Minibinder variants against a YCII-related domain-containing protein

The target is a YCII-related domain-containing protein from Actinomycetes.

Target sequence: MRFMLLLKGDPQVDATEGVAADAVAGPLPPTELIQGMNDYMAELVKAGVLLAAEGLFDSSQGARVVYANGRKSVVDGPFAEAKELVAGFYMIQVSSKEEAIEWAKRCPVELAVQGTNQEAVIEIRQVAEMDELPTATPEQIEEERRLREQLPS

Starting minibinder: SEALIRQTNATLMVLLFAQRMAAPGLMDETDIQRAAKLLRENGVPERKVREFERVFREGLAEQQ

Backbone model:
Amino acid sequence: MRFMLLLKGDPQVDATEGVAADAVAGPLPPTELIQGMNDYMAELVKAGVLLAAEGLFDSSQGARVVYANGRKSVVDGPFAEAKELVAGFYMIQVSSKEEAIEWAKRCPVELAVQGTNQEAVIEIRQVAEMDELPTATPEQIEEERRLREQLPS
Amino acid sequence: SEALIRQTNATLMVLLFAQRMAAPGLMDETDIQRAAKLLRENGVPERKVREFERVFREGLAEQQ
């Protein structure tokens, strides 16, 4: 089973009355976070579960192609919506959702928000496999396999 | 490899902070220079560090 561990870059945590309104993380990752995340990624590699890890530039560098009312248009970023805030991901190969959750719990994301009123979120999403789709035929499964072999590594 | 882990993770963490950071307090030129230093310290190749800097400076200019 493959899972995406999505690192959410959403800074939209409201200041609470119990925490000062300016108690937010700075613009740069602290050294202890960098080290903790290096160790975590090394554990994923050592366990043989890591398939991919990538970061994304913020949405100011992005665009949307929108089809509406019979027309296509391009809308440049930034996108201020909380849902846009995927900063990066790990893709892992594991035996269950529970194993994926345990890997997500081991990630030291608390170091990103330590001493702040902000939240750190890892969203766990299962990758759909073609051979698990109820409408997939043997021919469609084979065609997908051939197409994947043509993709660059 | 240990080097690839360090480069990938430093890049990912810098991008995480750039995206979530905040309230309208985006990275300024000082923050961009500090982020570039962090990327270099983690073995990110200079060409990729300069690409990062260009992208963020371009975004900063567009906000003015």

Every structure and outcome here is a prediction, with no experimental measurement behind it.

We begin with leucine in place of the binder's Arg6, on helix 1. Predicted affinity falls sharply. The arginine only grazes the target's Asn38, yet the leucine variant cannot be placed on the target with confidence. The contacts don't explain so large a loss. The starting design remains the current lead.

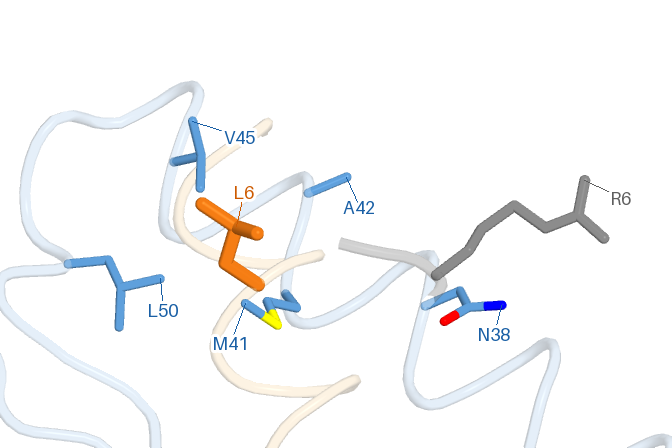
Leucine in place of Arg6, overlaid on the lead's pose near target Asn38, Met41 and Ala42, with the old side chain gray, the new one orange and target residues blue. Each close-up shows one of several predicted models, with close polar atoms joined by dashes; a bond that most other predictions lack is treated as absent in the text.

Next comes methionine in place of Arg34, on the binder's helix 2, and the mutation is predicted to be harmless. Either side chain rests against the target's Leu28, which suggests that this contact needs no positive charge. Binder Gln19 and Arg20 add packing on target Gly9 and Gln118, respectively, but with no net benefit the lead stays.

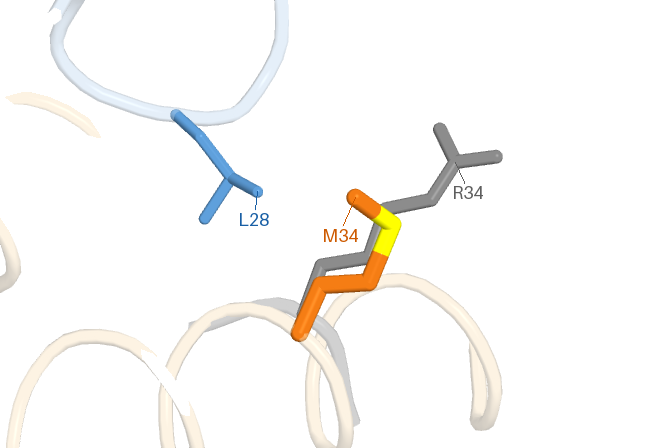
Methionine in place of Arg34, beside target Leu28.

Round three pairs threonine in place of Arg6 with asparagine in place of Val55. The variant underperforms in silico. In the lead, Val55 on helix 3 lies against the target's Phe57 and Gln61; the variant has no dependable pose. A polar amide may suit that aromatic ring less well than valine does, but the change at position 6 could also be responsible.

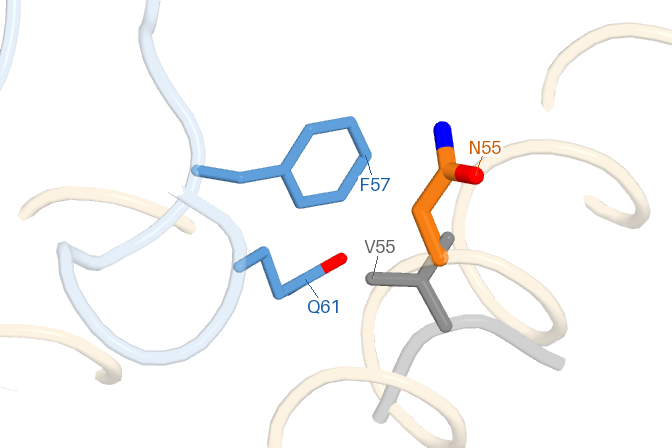
Asparagine in place of Val55, with target Phe57 and Gln61.

Now take tyrosine in place of Met13 together with asparagine in place of Phe17, both on helix 1. Predicted affinity falls steeply. Met13 normally meets target Pro29, Leu33, Ile34 and Met37, while Phe17 covers the target's Pro27 to Pro30 loop, Leu33 and Ala112. No reliable complex emerges for the variant. Tyrosine may crowd this nonpolar patch, asparagine may leave it uncovered, or both.

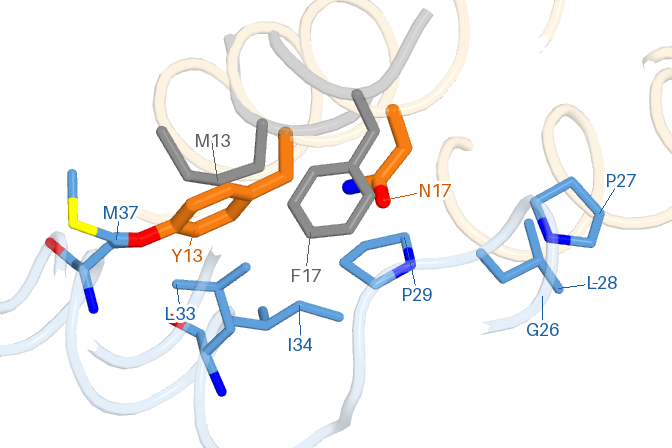
Tyrosine in place of Met13 and asparagine in place of Phe17, near target Pro27, Pro29, Leu33 and Met37.

Round five puts valine in place of both Arg6 and Leu15, which is predicted to be very harmful. The lead's Leu15 reaches from helix 1 to target Gly55, Leu56 and Phe57, whereas the variant's placement is uncertain. Valine is shorter and less favorable in a helix, which could matter at either position, and we have already seen a heavy cost from replacing Arg6 alone.

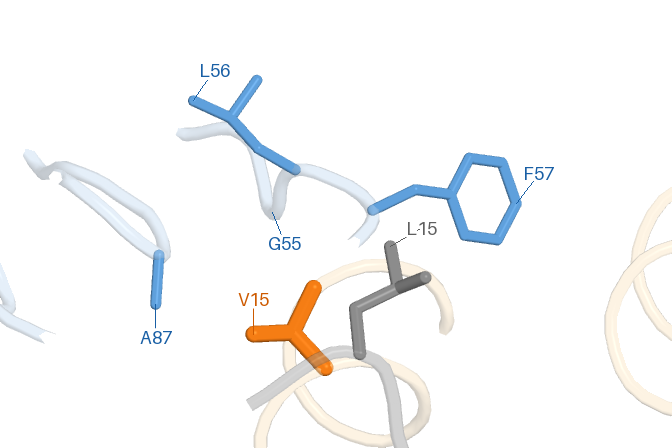
Valine in place of Leu15, facing target Gly55, Leu56 and Phe57.

With glutamate in place of Phe56, on helix 3, the binder underperforms badly in silico. The original ring sits against the target's Phe57, and without it the model cannot settle on a bound arrangement. A carboxylate is probably a poor substitute for that aromatic packing.

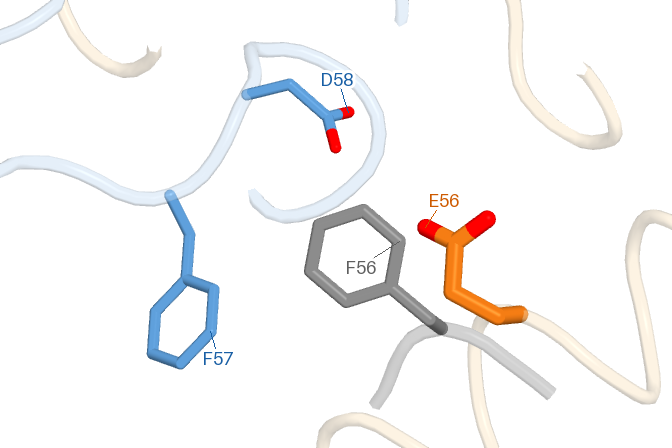
Glutamate in place of Phe56, overlaid on the lead's pose by target Phe57 and Asp58.

Back on helix 1, we have glutamine in place of Ile5. Predicted affinity falls a long way. Isoleucine nestles among Asn38, Met41, Ala42 and Val45 on a target helix. The glutamine variant gives no trustworthy contacts to compare, but this largely nonpolar surface would be expected to prefer a hydrocarbon side chain.

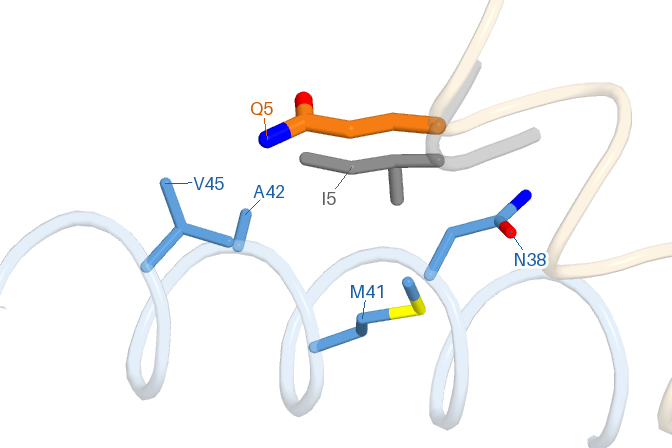
Glutamine in place of Ile5, superimposed on the lead's pose with target Asn38, Met41, Ala42 and Val45.

Round eight combines valine in place of Gln19 with alanine in place of Arg34. Together they are predicted to be harmful. Gln19, on helix 1, hydrogen-bonds to the target backbone at Leu56 and Val86 and touches target Asp58 and Ala87; Arg34 leans on target Leu28. The variant's pose is unresolved. Valine's side chain cannot make those bonds and alanine has little reach, so either may contribute.

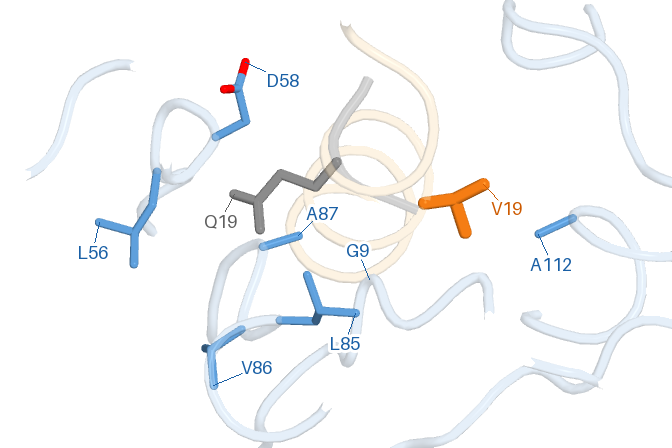
Valine in place of Gln19, laid onto the lead's pose near target Leu56, Asp58, Val86 and Ala87.

Moving to a binder loop, we put glutamine in place of Met27, and predicted affinity falls. Methionine makes only glancing contact with the target's Leu28, and the variant has no convincing placement. The contacts offer little explanation. The current lead is still the starting design.

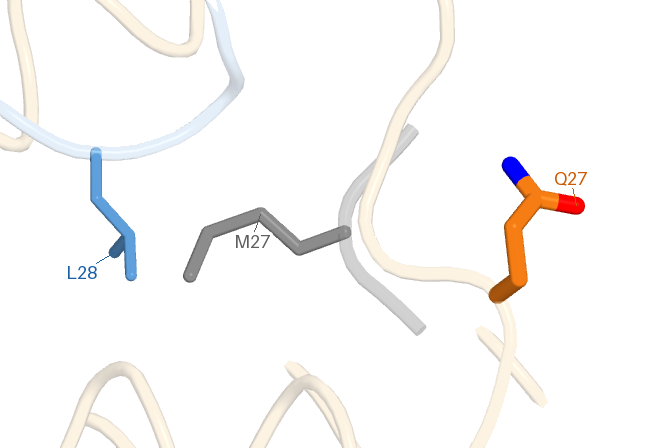
Glutamine in place of Met27, overlaid on the lead's pose beside target Leu28.

Lysine in place of Leu12, on helix 1, is predicted to be severely harmful. Leucine lies on the target's strands at Leu7, Gly88 and Tyr90, while the lysine variant cannot be positioned reliably. The likely difficulty is burying a charge on a surface that offers little compensation for lost water.

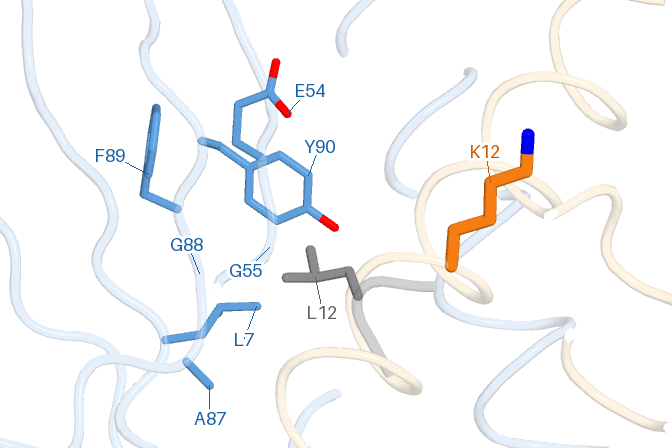
Lysine in place of Leu12, superimposed on the lead's pose over target Leu7, Gly88 and Tyr90.

Round eleven puts glutamine in place of Pro24, at the end of helix 1. Predicted affinity rises sharply. Proline has no consistent partner, whereas glutamine packs against the target's Gln12. Elsewhere, binder Glu51 picks up target Phe57, binder Met13 leaves target Ile34, and binder Arg20 loses its hydrogen bond to target Gln118. The new packing may help, as may restoring the backbone amide hydrogen that proline lacks. This variant becomes the current lead, and Gln24 is carried forward.

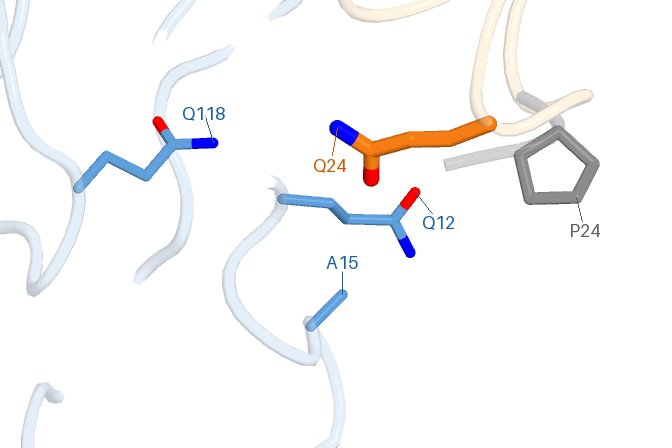
Glutamine in place of Pro24, with target Gln12, Ala15 and Gln118.

On that background, we try tyrosine in place of Val14, on helix 1. The variant underperforms in silico by a wide margin. Valine fits against the target's Pro29, and with tyrosine the complex becomes uncertain. Perhaps the ring is too large for the space beside this loop. We keep Val14.

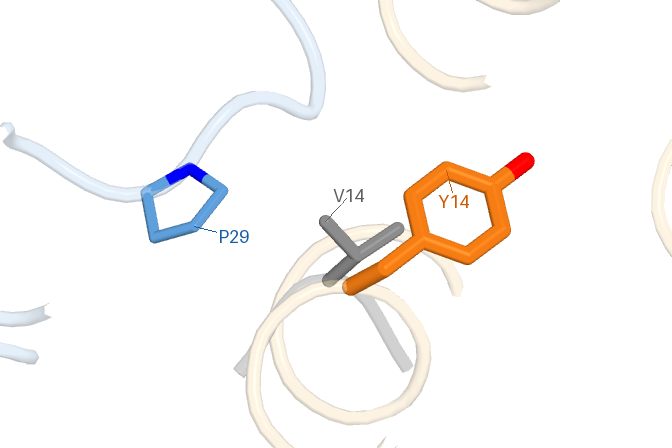
Tyrosine in place of Val14, next to target Pro29.

Round thirteen brings methionine in place of Leu12 and lysine in place of Gly59. The pair is predicted to be helpful. Like leucine in the lead, methionine touches target Glu54, Gly88 and Tyr90, but it trades Leu7 and Gly55 for Ala53. On helix 3, where glycine has no stable contact, lysine forms a salt bridge with target Asp58 and a hydrogen bond to target Ser60. Binder Gln19 also shifts from target Ala87 to Phe57 and bonds to the backbone of Asp58. Flexible nonpolar packing and charge pairing are both plausible contributors, and we cannot separate them. Both mutations join the current lead.

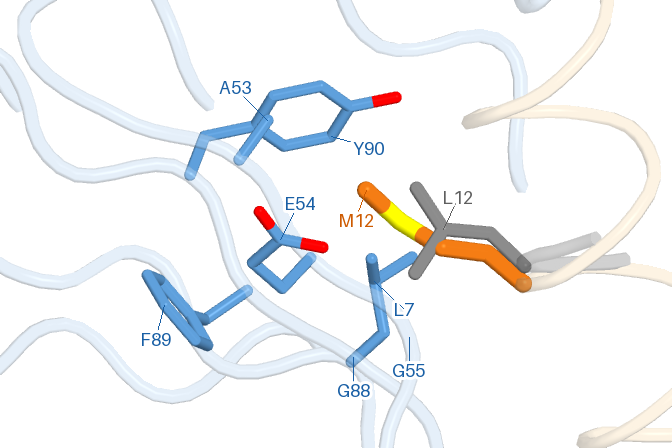
Methionine in place of Leu12, among target Leu7, Ala53, Glu54, Gly88 and Tyr90.

Next we have glutamate in place of Asn9 and isoleucine in place of Phe52. Predicted affinity is essentially unchanged. On helix 1, glutamate keeps the hydrogen bond to target Tyr90 and much the same packing, but drops the bonds to target Asn38 and the Met37 backbone. On helix 3, isoleucine settles against target Phe57, which Phe52 only brushes, while binder Gln19 and Phe56 lose touch with that ring. Gains and losses may cancel, and neither mutation is kept.

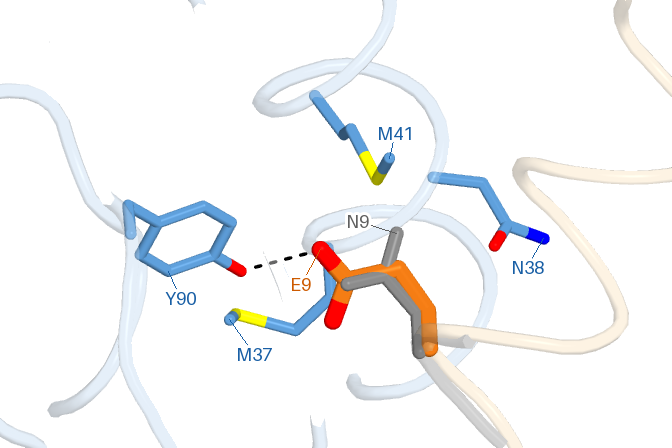
Glutamate in place of Asn9, with target Met37, Asn38, Met41 and Tyr90.

Round fifteen pairs leucine in place of Ala35, on helix 2, with glutamate in place of Phe52. Predicted affinity falls heavily. Faint contacts actually become fuller, with Leu35 on target Leu28 and Glu52 on target Phe57. However, binder Val14 loses target Pro29, and binder Gln19 loses target Phe57 and its bond to the Asp58 backbone. Extra bulk may displace the target loop, or the new charge may be poorly accommodated. The lead stands.

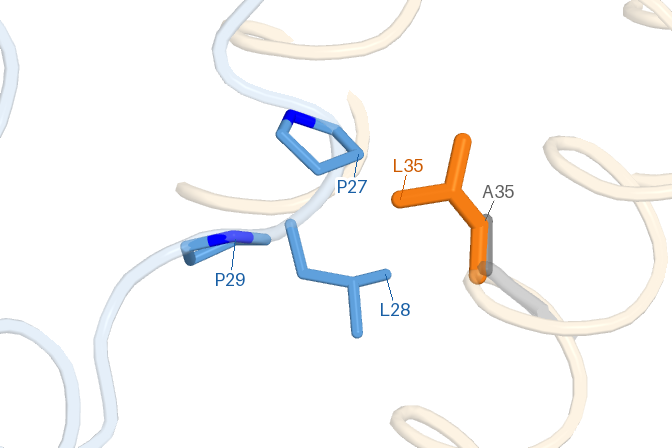
Leucine in place of Ala35, by target Pro27, Leu28 and Pro29.

Methionine in place of Ala18, on helix 1, is predicted to be harmless. Both residues merely skim the target's Pro27, so the longer side chain apparently finds nothing more to hold. The lead keeps its alanine.

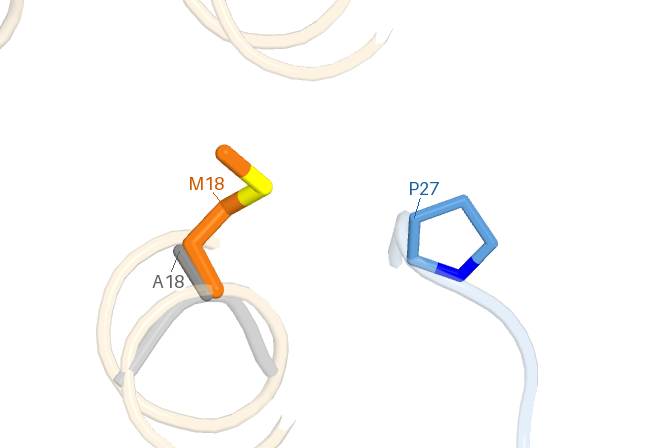
Methionine in place of Ala18, near target Pro27.

We return to position 9 with threonine in place of Asn9. This variant outperforms the lead in silico. Threonine retains packing on target Met37 and Asn38, along with the hydrogen bond to Asn38, and adds target Ile34. It gives up target Met41 and the bonds to Tyr90 and the Met37 backbone. Nearby, binder Met12 exchanges target Ala53 for Phe89. A compact side chain offering both a methyl and a hydroxyl may suit this mixed surface better than asparagine or glutamate. Thr9 enters the current lead.

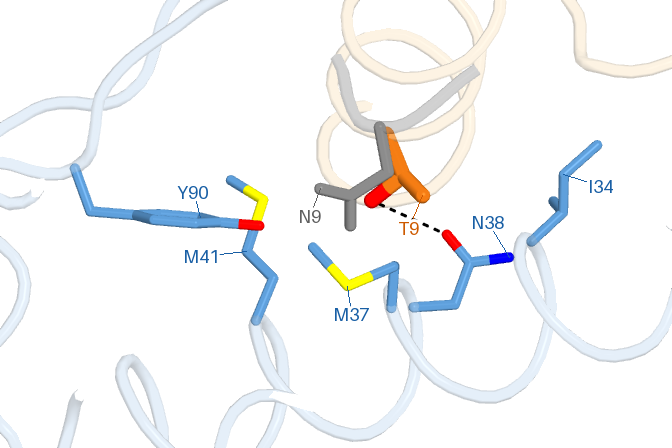
Threonine in place of Asn9, with target Ile34, Met37, Asn38 and Tyr90.

Round eighteen combines leucine in place of Arg6 with isoleucine in place of Phe17, and is predicted to be very harmful. Position 6 still only grazes target Asn38. Of the broad patch that Phe17 covers, isoleucine retains just target Pro29. Binder Thr9 also loses target Ile34 and its bond to Asn38, and binder Ile5 shifts from target Asn38 to Val45. Lost aromatic coverage is a plausible cause, but Leu6 alone is very costly in the starting design, so we cannot assign the blame. Neither is kept.

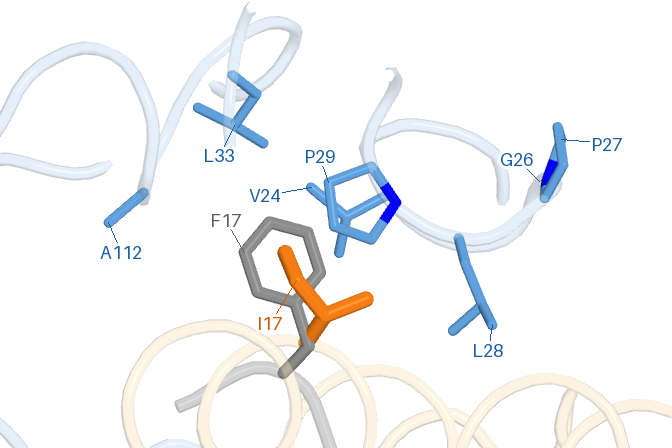
Isoleucine in place of Phe17, near target Pro27, Leu28, Pro29, Leu33 and Ala112.

The best design overall is therefore the one from round seventeen, carrying Thr9, Met12, Gln24 and Lys59. It far outperforms the starting design in silico, and its interface is predicted with confidence.

Final sequence: SEALIRQTTATMMVLLFAQRMAAQGLMDETDIQRAAKLLRENGVPERKVREFERVFREKLAEQQ

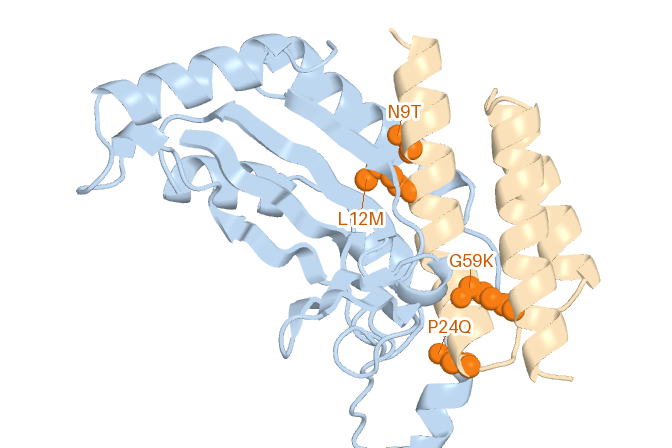
The whole final complex, with the target pale blue, the binder pale orange and the side chains that differ from the start as orange spheres.

So what does this target want from a binder? The predictions favor a mostly nonpolar face on helix 1. Binder Ile5 lies against the target helix around Met41, and leucine or methionine at position 12 covers the target strands around Gly88 and Tyr90. Binder Met13, a small Val14 and an aromatic Phe17 meet the region around target Pro29, while binder Leu15 reaches target Gly55 to Phe57. Helix 3 supports them with hydrophobic Val55 and Phe56 against the target's Phe57.

Around that face, the predictions favor well-placed polar groups on the binder: threonine at 9 for target Asn38, glutamine at 19 for the target backbone at Leu56 and Asp58, and glutamine over proline at 24. Lysine at 59 complements target Asp58, although its predicted benefit is seen only together with Met12.

They disfavor lysine at binder position 12, glutamate at 56, glutamine at 5 and tyrosine at 14. Replacing binder Phe17 or putting a charge at 52 also looks risky, though that evidence comes from paired mutations. And they favor keeping the binder's Arg6 and Met27, whose replacement lowers predicted affinity even though they scarcely reach the target.